Nanobody design against Drosophila PLK4

The target is the serine/threonine-protein kinase PLK4 of Drosophila melanogaster.

Target sequence: GPMGQNIPIKRINVPEIGIATELSHGVVQVQFYDGSVVSVIPSMQGGGITYTQPNGTSTHFGKGDDLPFPVRDRVGQIPNIQLKLKTAPLLGS

Starting nanobody, numbered sequentially along the chain: QVQLVESGGGLVQAGGSLRLSCAASRRISFLDNRAWFRQAPGKEREFVAKIQSSSGITTYGDSVKGRFTISRDKGKNTVYLQMDSLKPEDTAVYYCAAEQGVLLETSEEAFDYWGQGTQVTVSS

This is the structural model for those sequences.
Amino acid sequence: GPMGQNIPIKRINVPEIGIATELSHGVVQVQFYDGSVVSVIPSMQGGGITYTQPNGTSTHFGKGDDLPFPVRDRVGQIPNIQLKLKTAPLLGS
Amino acid sequence: QVQLVESGGGLVQAGGSLRLSCAASRRISFLDNRAWFRQAPGKEREFVAKIQSSSGITTYGDSVKGRFTISRDKGKNTVYLQMDSLKPEDTAVYYCAAEQGVLLETSEEAFDYWGQGTQVTVSS
Repeated sequence: GPMGQNIPIKRINVPEIGIATELSHGVVQVQFYDGSVVSVIPSMQGGGITYTQPNGTSTHFGKGDDLPFPVRDRVGQIPNIQLKLKTAPLLGS
Repeated sequence: QVQLVESGGGLVQAGGSLRLSCAASRRISFLDNRAWFRQAPGKEREFVAKIQSSSGITTYGDSVKGRFTISRDKGKNTVYLQMDSLKPEDTAVYYCAAEQGVLLETSEEAFDYWGQGTQVTVSS
């Protein structure tokens, strides 16, 4: 369905960090240079974070959960990345 | 549970200044959003200002941009709203709010914790 798909709507290269993508429904995903991925869900959709290690293993953290290193370090960069995404053009426009 | 308590409201003449404070009963999280909203009689609650704790990123509503400044005390669980060049249209109950999300949020529905409000009245 239309709300069930997470389609990329913006994507930017963030120097020294990796590739940041804004998905439909507001999810922000960052693929870091080491191959790890952090996906952040908007609070309006329940919130939370999914951390995927380079080997593909995923762990979910709920809104407000304590975050272990290295997840905490990666997540801490995301607010500034989101600012950069806000000024990025829509994909396919 | 986190309790938020506003203080600093009052009566002030147009053109004047007030500083609101919002104390939290304990540390919320390493990465949280702290915000001010306001509600005038007969109107919907509107976003005023937000600060994201770890990044320090601030966001302001269009009607207050340039006149209000949100800040925080890193050593304490307190957030401030400096309100300068006040207008009668700023008259409202001001609420502080908090949420533990990562993303920069401005919708009131995103906020989990709310204070009871402090009245600001700006006379002409």

All structures and binding effects here are computed, not measured.

1. Carrying Ile57→Leu in CDR2 and Val102→Trp in CDR3, the nanobody is predicted to bind worse than the starting design. Leu57 keeps the contacts with target Pro79, Asn80 and Leu83. Val102 sits among the target's hydrophobic Val40, Ile49, Val75 and Ile78; tryptophan gives up Ile78 and reaches Gly48 and Leu67. The ring may be too bulky, but either mutation could be responsible. The start remains the working design.

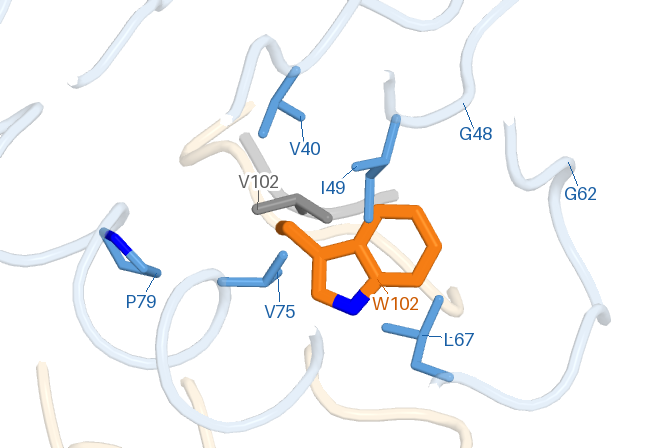
Val102→Trp near target Val40, Ile49, Leu67 and Val75, with the old side chain gray, the new one orange and target residues blue. Dashes in these pictures mark polar contacts in a single prediction; only those that persist from model to model count as bonds in the text.

2. The predicted outcome of Ile57→Thr with Leu104→Gly is a large loss. The variant cannot be placed reliably on the target, so its contacts are unknown. Ile57 and Leu104, in CDR3, both normally rest on target Leu83, and removing hydrophobic surface from both plausibly undermines that patch.

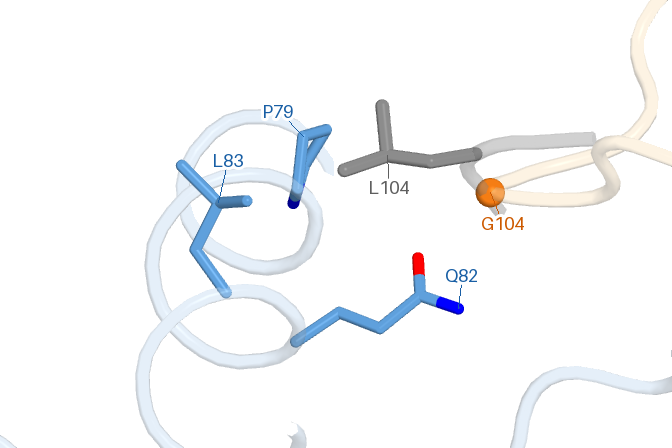
Leu104→Gly, laid onto the earlier design's pose, beside target Pro79, Gln82 and Leu83.

3. With Leu104→Tyr, modelled binding is diminished. Tyrosine keeps the backbone hydrogen bond to target Gln82, still lies against Gln82 and Leu83, and adds Pro79. However, the nanobody's Val102 loses target Ile49, so the larger ring may unsettle the loop.

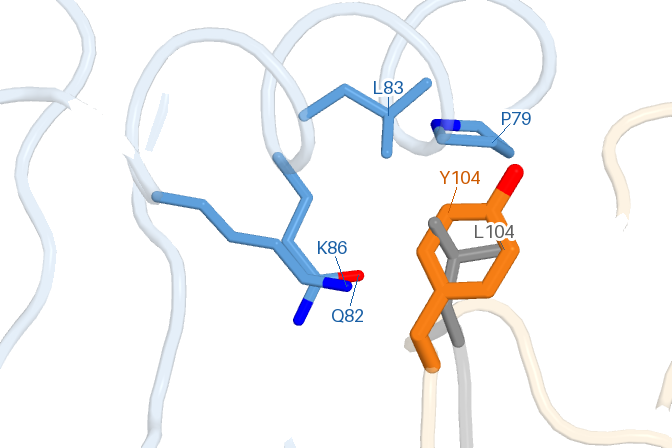
Leu104→Tyr beside target Pro79, Gln82, Leu83 and Lys86.

4. The variant with Gly101→Ser and Ala110→Ser, both in CDR3, is expected to bind better. Position 101 stays in light contact with target Ser43, while position 110 trades a backbone hydrogen bond to target Lys63 for a light touch on Ser43 and Lys63. The nanobody's Glu105 gains a hydrogen bond to Ser43, but its Glu99 loses bonds to Ser43 and Lys63, and its Gln100 leaves target Gly64. These contacts do not explain the gain, and neither serine can be credited alone. Both enter the working design.

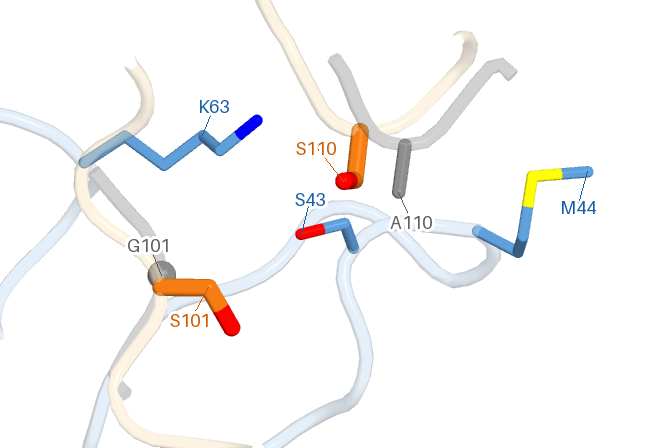
Gly101→Ser and Ala110→Ser near target Ser43, Met44 and Lys63.

5. Carrying Leu104→Ser, the nanobody is predicted to bind far worse than the working design. The backbone hydrogen bond to target Gln82 survives, but the packing that leucine now makes against Pro79, Gln82 and Leu83 disappears. The hydrogen bond alone seems insufficient: this helix apparently wants a hydrophobic side chain of about leucine's size.

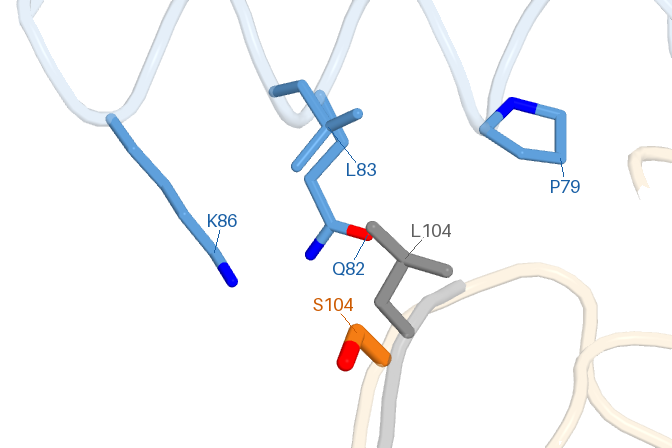
Leu104→Ser beside target Pro79, Gln82, Leu83 and Lys86.

6. For Phe30→Leu in CDR1, the computed result is a loss. Both residues lean on target Arg72, while the nanobody's Val102 exchanges target Ile49 for Pro79. A flat aromatic ring may suit this surface better than a branched aliphatic chain.

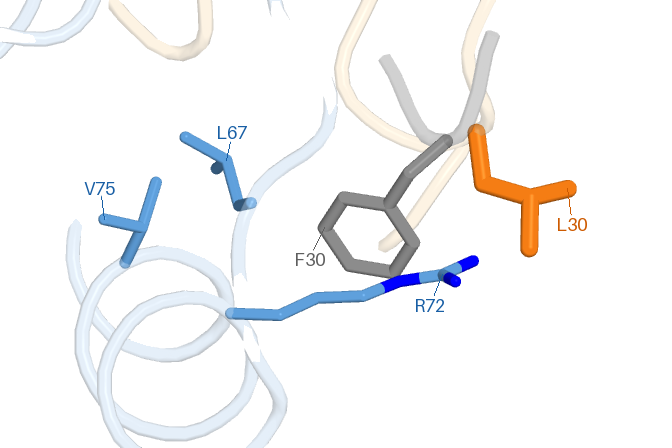
Phe30→Leu near target Leu67, Arg72 and Val75.

7. With Leu31→Ile in CDR1 and Ser55→Ala in CDR2, predicted binding is preserved. Isoleucine, like leucine, only grazes target Leu67 and Val75. Alanine brushes target Pro79, as serine does, and also Asn80. Conservative changes at such loose contacts plausibly matter little, and neither is kept.

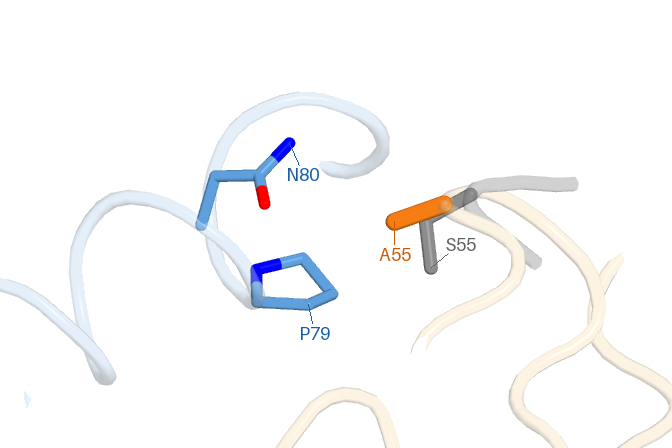
Ser55→Ala beside target Pro79 and Asn80.

8. The Phe30→Tyr variant is expected to bind about as well as the working design. Tyrosine retains target Arg72 and adds Leu67. Together with step 6, this suggests that the ring matters and the hydroxyl is merely tolerated. Phe30 stays.

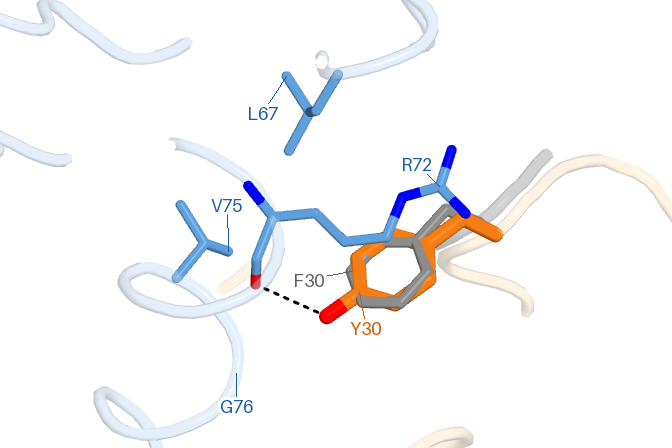
Phe30→Tyr near target Leu67, Arg72, Val75 and Gly76.

9. Carrying Leu31→Arg, the nanobody binds better in the prediction. Leucine only skims target Leu67 and Val75, whereas arginine also makes light contact with Ile49 and the loop from Gly62 to Asp65. The nanobody's Phe30 moves from target Arg72 to Asp65 and Asp66, and its Gln100 regains target Gly64. A long, positive side chain plausibly suits this loop, with its acidic residues and backbone carbonyls, though no salt bridge appears. Arg31 joins the working design.

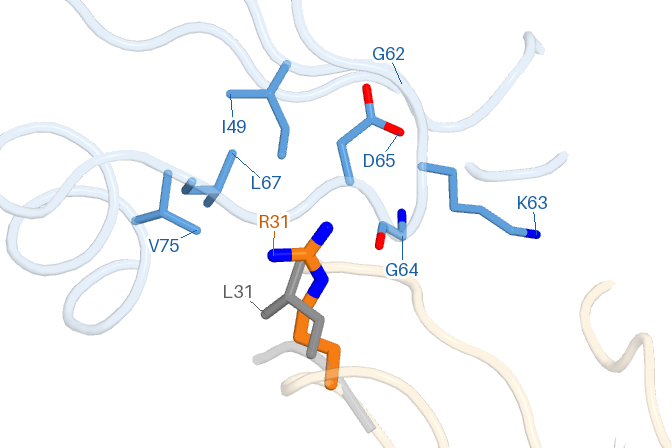
Leu31→Arg near target Ile49, the Gly62 to Asp65 loop, Leu67 and Val75.

10. The modelled effect of Gln100→Leu with Ser110→Thr, both in CDR3, is a loss. Glutamine rests on target Gly64, but leucine only brushes Lys63 and Gly64. Threonine settles against target Ser43 and restores the backbone hydrogen bond to Lys63, while the nanobody's Phe30 slips from target Asp65 and Asp66 back to Arg72. Leucine may be ill suited to this polar loop, but the two effects cannot be separated.

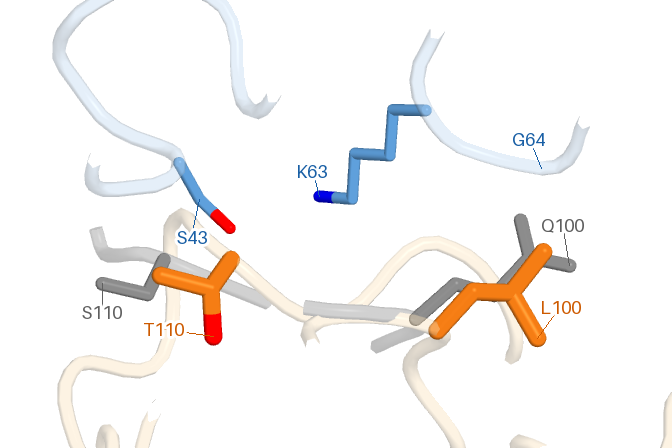
Gln100→Leu and Ser110→Thr near target Ser43, Lys63 and Gly64.

11. With Gln52→Val in CDR2, predicted binding is sharply diminished. Valine actually sits more firmly on target Pro79, which glutamine only grazes. Elsewhere, the nanobody's Arg31 gains hydrogen bonds to the target backbone, but its Phe30 leaves target Asp65 and Asp66 and its Val102 loses Ile49. Gln52 may support the shape of the binding loops; its direct contact does not explain so large a loss.

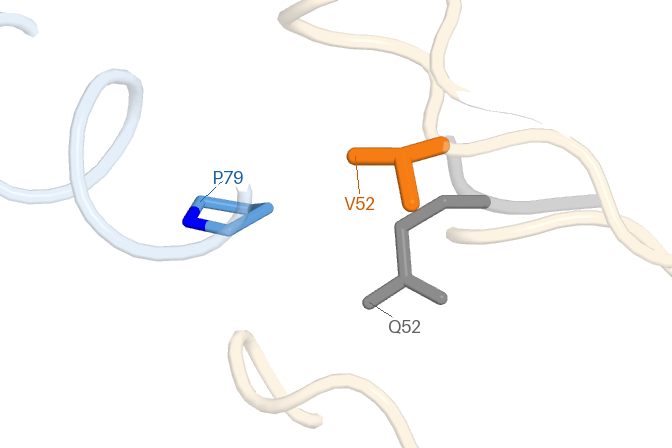
Gln52→Val beside target Pro79.

12. The Ile57→Met variant is expected to bind far worse. Methionine meets the same target Pro79, Asn80 and Leu83, and the only contact lost is between the nanobody's Phe30 and target Asp65. That hardly accounts for the drop. Perhaps a flexible, unbranched chain fits the helix less snugly than β-branched isoleucine.

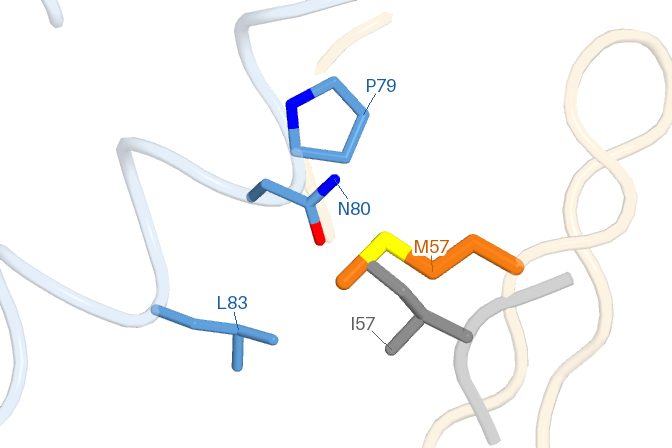
Ile57→Met beside target Pro79, Asn80 and Leu83.

13. Carrying Leu103→Met in CDR3, the nanobody is predicted to bind like the working design. Both side chains nestle among target Val28, Val40, Pro42 and Gln82. Unlike position 57, this largely hydrophobic site seems to accept a similar volume in a different shape. Leu103 is retained.

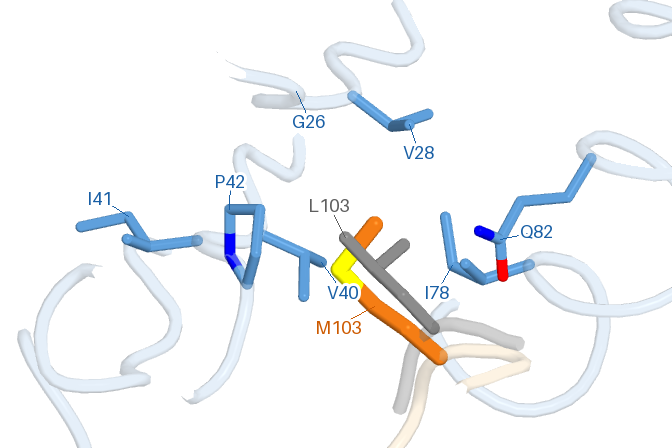
Leu103→Met among target Val28, Val40, Pro42 and Gln82.

14. For Ile57→Phe, the computed outcome is a large loss. Phenylalanine holds on to target Leu83 but loses Pro79 and Asn80, and the nanobody's Ser101 and Glu105 each lose a hydrogen bond to target Ser43. The ring probably cannot sit where isoleucine does, and the misfit may spread across the interface.

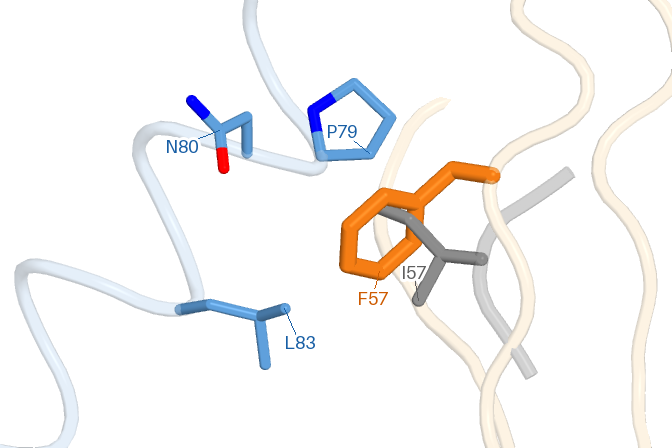
Ile57→Phe beside target Pro79, Asn80 and Leu83.

15. With Ile57→Leu, now on its own, modelled binding is diminished. Leucine keeps target Pro79 and Leu83 but loses Asn80, and the nanobody's Phe30 again returns to target Arg72. Since even an isomer falls short, shape appears to matter here beyond hydrophobicity. This mutation may also explain some or all of the loss in step 1.

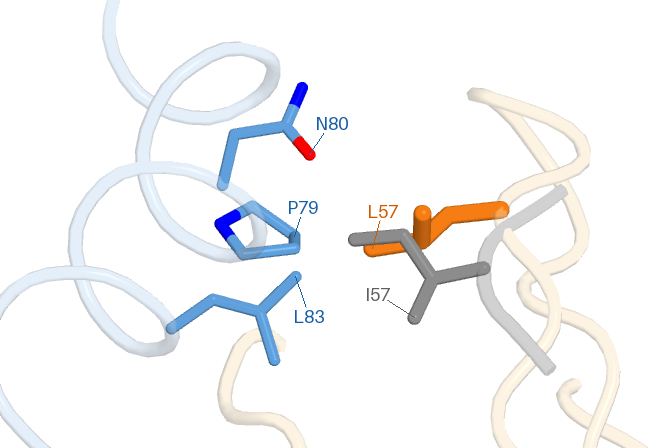
Ile57→Leu beside target Pro79, Asn80 and Leu83.

16. The Gln100→Ser variant is expected to bind better. Glutamine lies against target Gly64, whereas serine only skims Lys63 and Gly64, and the nanobody's Ser101 loses its hydrogen bond to target Ser43. The contacts thus offer no direct explanation. A small polar residue may leave more room for CDR1 on the same target loop. Ser100 enters the working design.

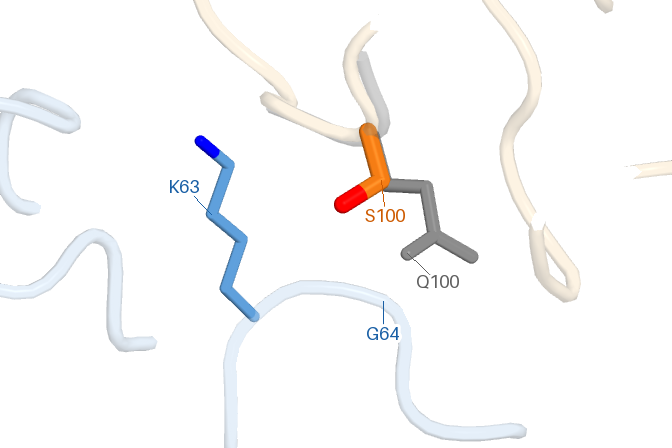
Gln100→Ser beside target Lys63 and Gly64.

17. Carrying Asp112→Gln in CDR3, the nanobody is predicted to bind far worse. Aspartate forms a salt bridge with target Lys63, which neutral glutamine cannot replace, and no reliable bound structure emerges. The charge pair is probably an anchor, although aspartate could also support the loop's conformation.

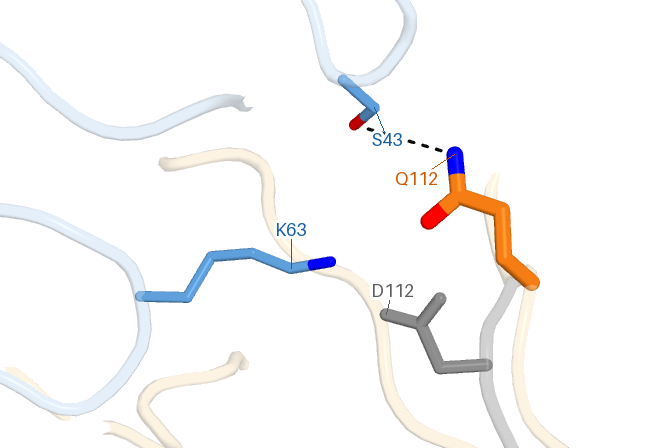
Asp112→Gln near target Ser43 and Lys63.

18. The predicted result of Arg31→Asn is a loss. Arginine now rests on target Gly64, but asparagine makes no lasting contact with the target. Polarity alone seems inadequate without arginine's reach or charge.

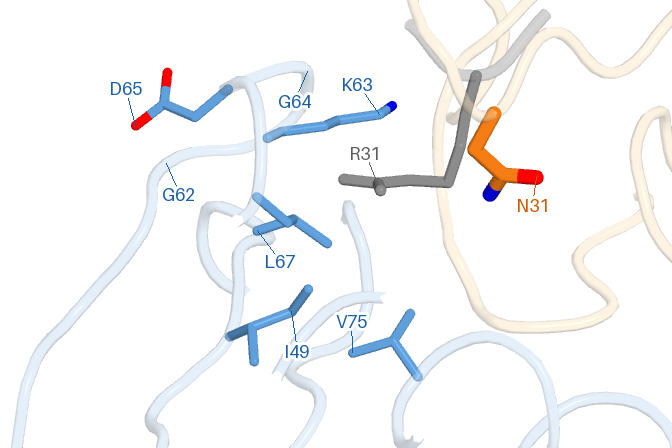
Arg31→Asn near target Ile49, the Gly62 to Asp65 loop, Leu67 and Val75.

19. With Arg31→Tyr, computed binding is diminished. Tyrosine lies on target Val75 instead of Gly64, and the nanobody's Phe30 loses target Asp66 while regaining Arg72. Size without positive charge apparently does not hold CDR1 as well against the acidic loop. Arg31 stays.

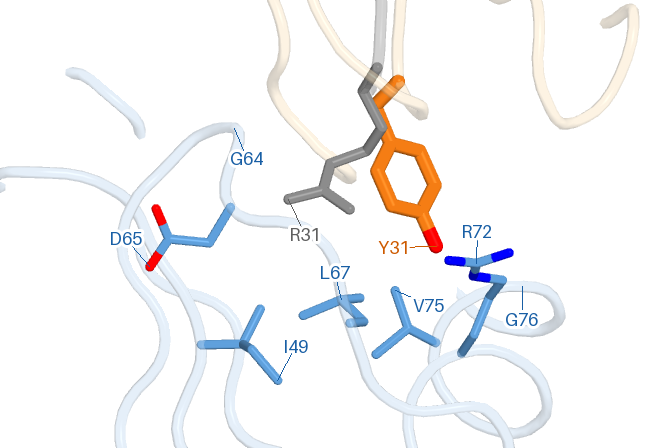
Arg31→Tyr near target Gly64, Asp65, Leu67, Arg72 and Val75.

The best design is that of step 16, carrying Leu31→Arg, Gln100→Ser, Gly101→Ser and Ala110→Ser. It is predicted to bind far better than the start, with a confidently modelled interface.

Final sequence: QVQLVESGGGLVQAGGSLRLSCAASRRISFRDNRAWFRQAPGKEREFVAKIQSSSGITTYGDSVKGRFTISRDKGKNTVYLQMDSLKPEDTAVYYCAAESSVLLETSEESFDYWGQGTQVTVSS

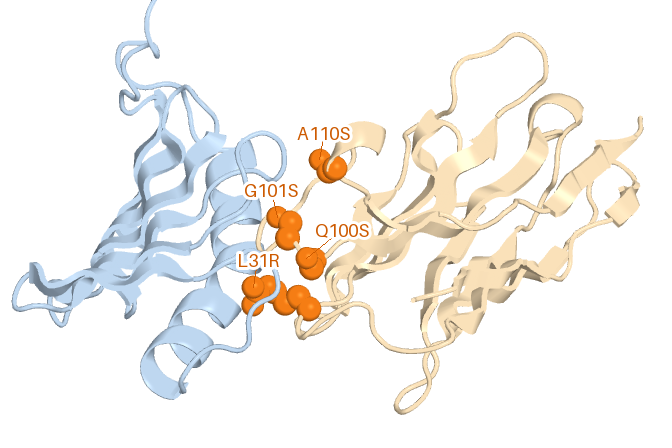
The final complex, with the target pale blue, the nanobody pale orange and the side chains that differ from the start as orange spheres.

For this target, the predictions favor an aliphatic core. The nanobody's Val102 sits among target Val40, Ile49, Val75 and Ile78, and leucine or methionine at 103 covers Val28, Val40 and Pro42. Ile57 and Leu104 cover the target helix from Pro79 to Leu83, where every replacement tried is disfavored, whether smaller, aromatic or, at 57, merely differently shaped.

Around that core, the predictions favor an aromatic residue at 30 and arginine at 31 against the target's Gly64 to Asp66 loop, aspartate at 112 paired with target Lys63, and serines at 100, 101 and 110, the last two tested only together. Glu105 hydrogen-bonds to target Ser43 but is never varied. Avoid neutralizing Asp112, replacing Arg31 with an uncharged residue, or exchanging Gln52 for valine, even though that adds a contact.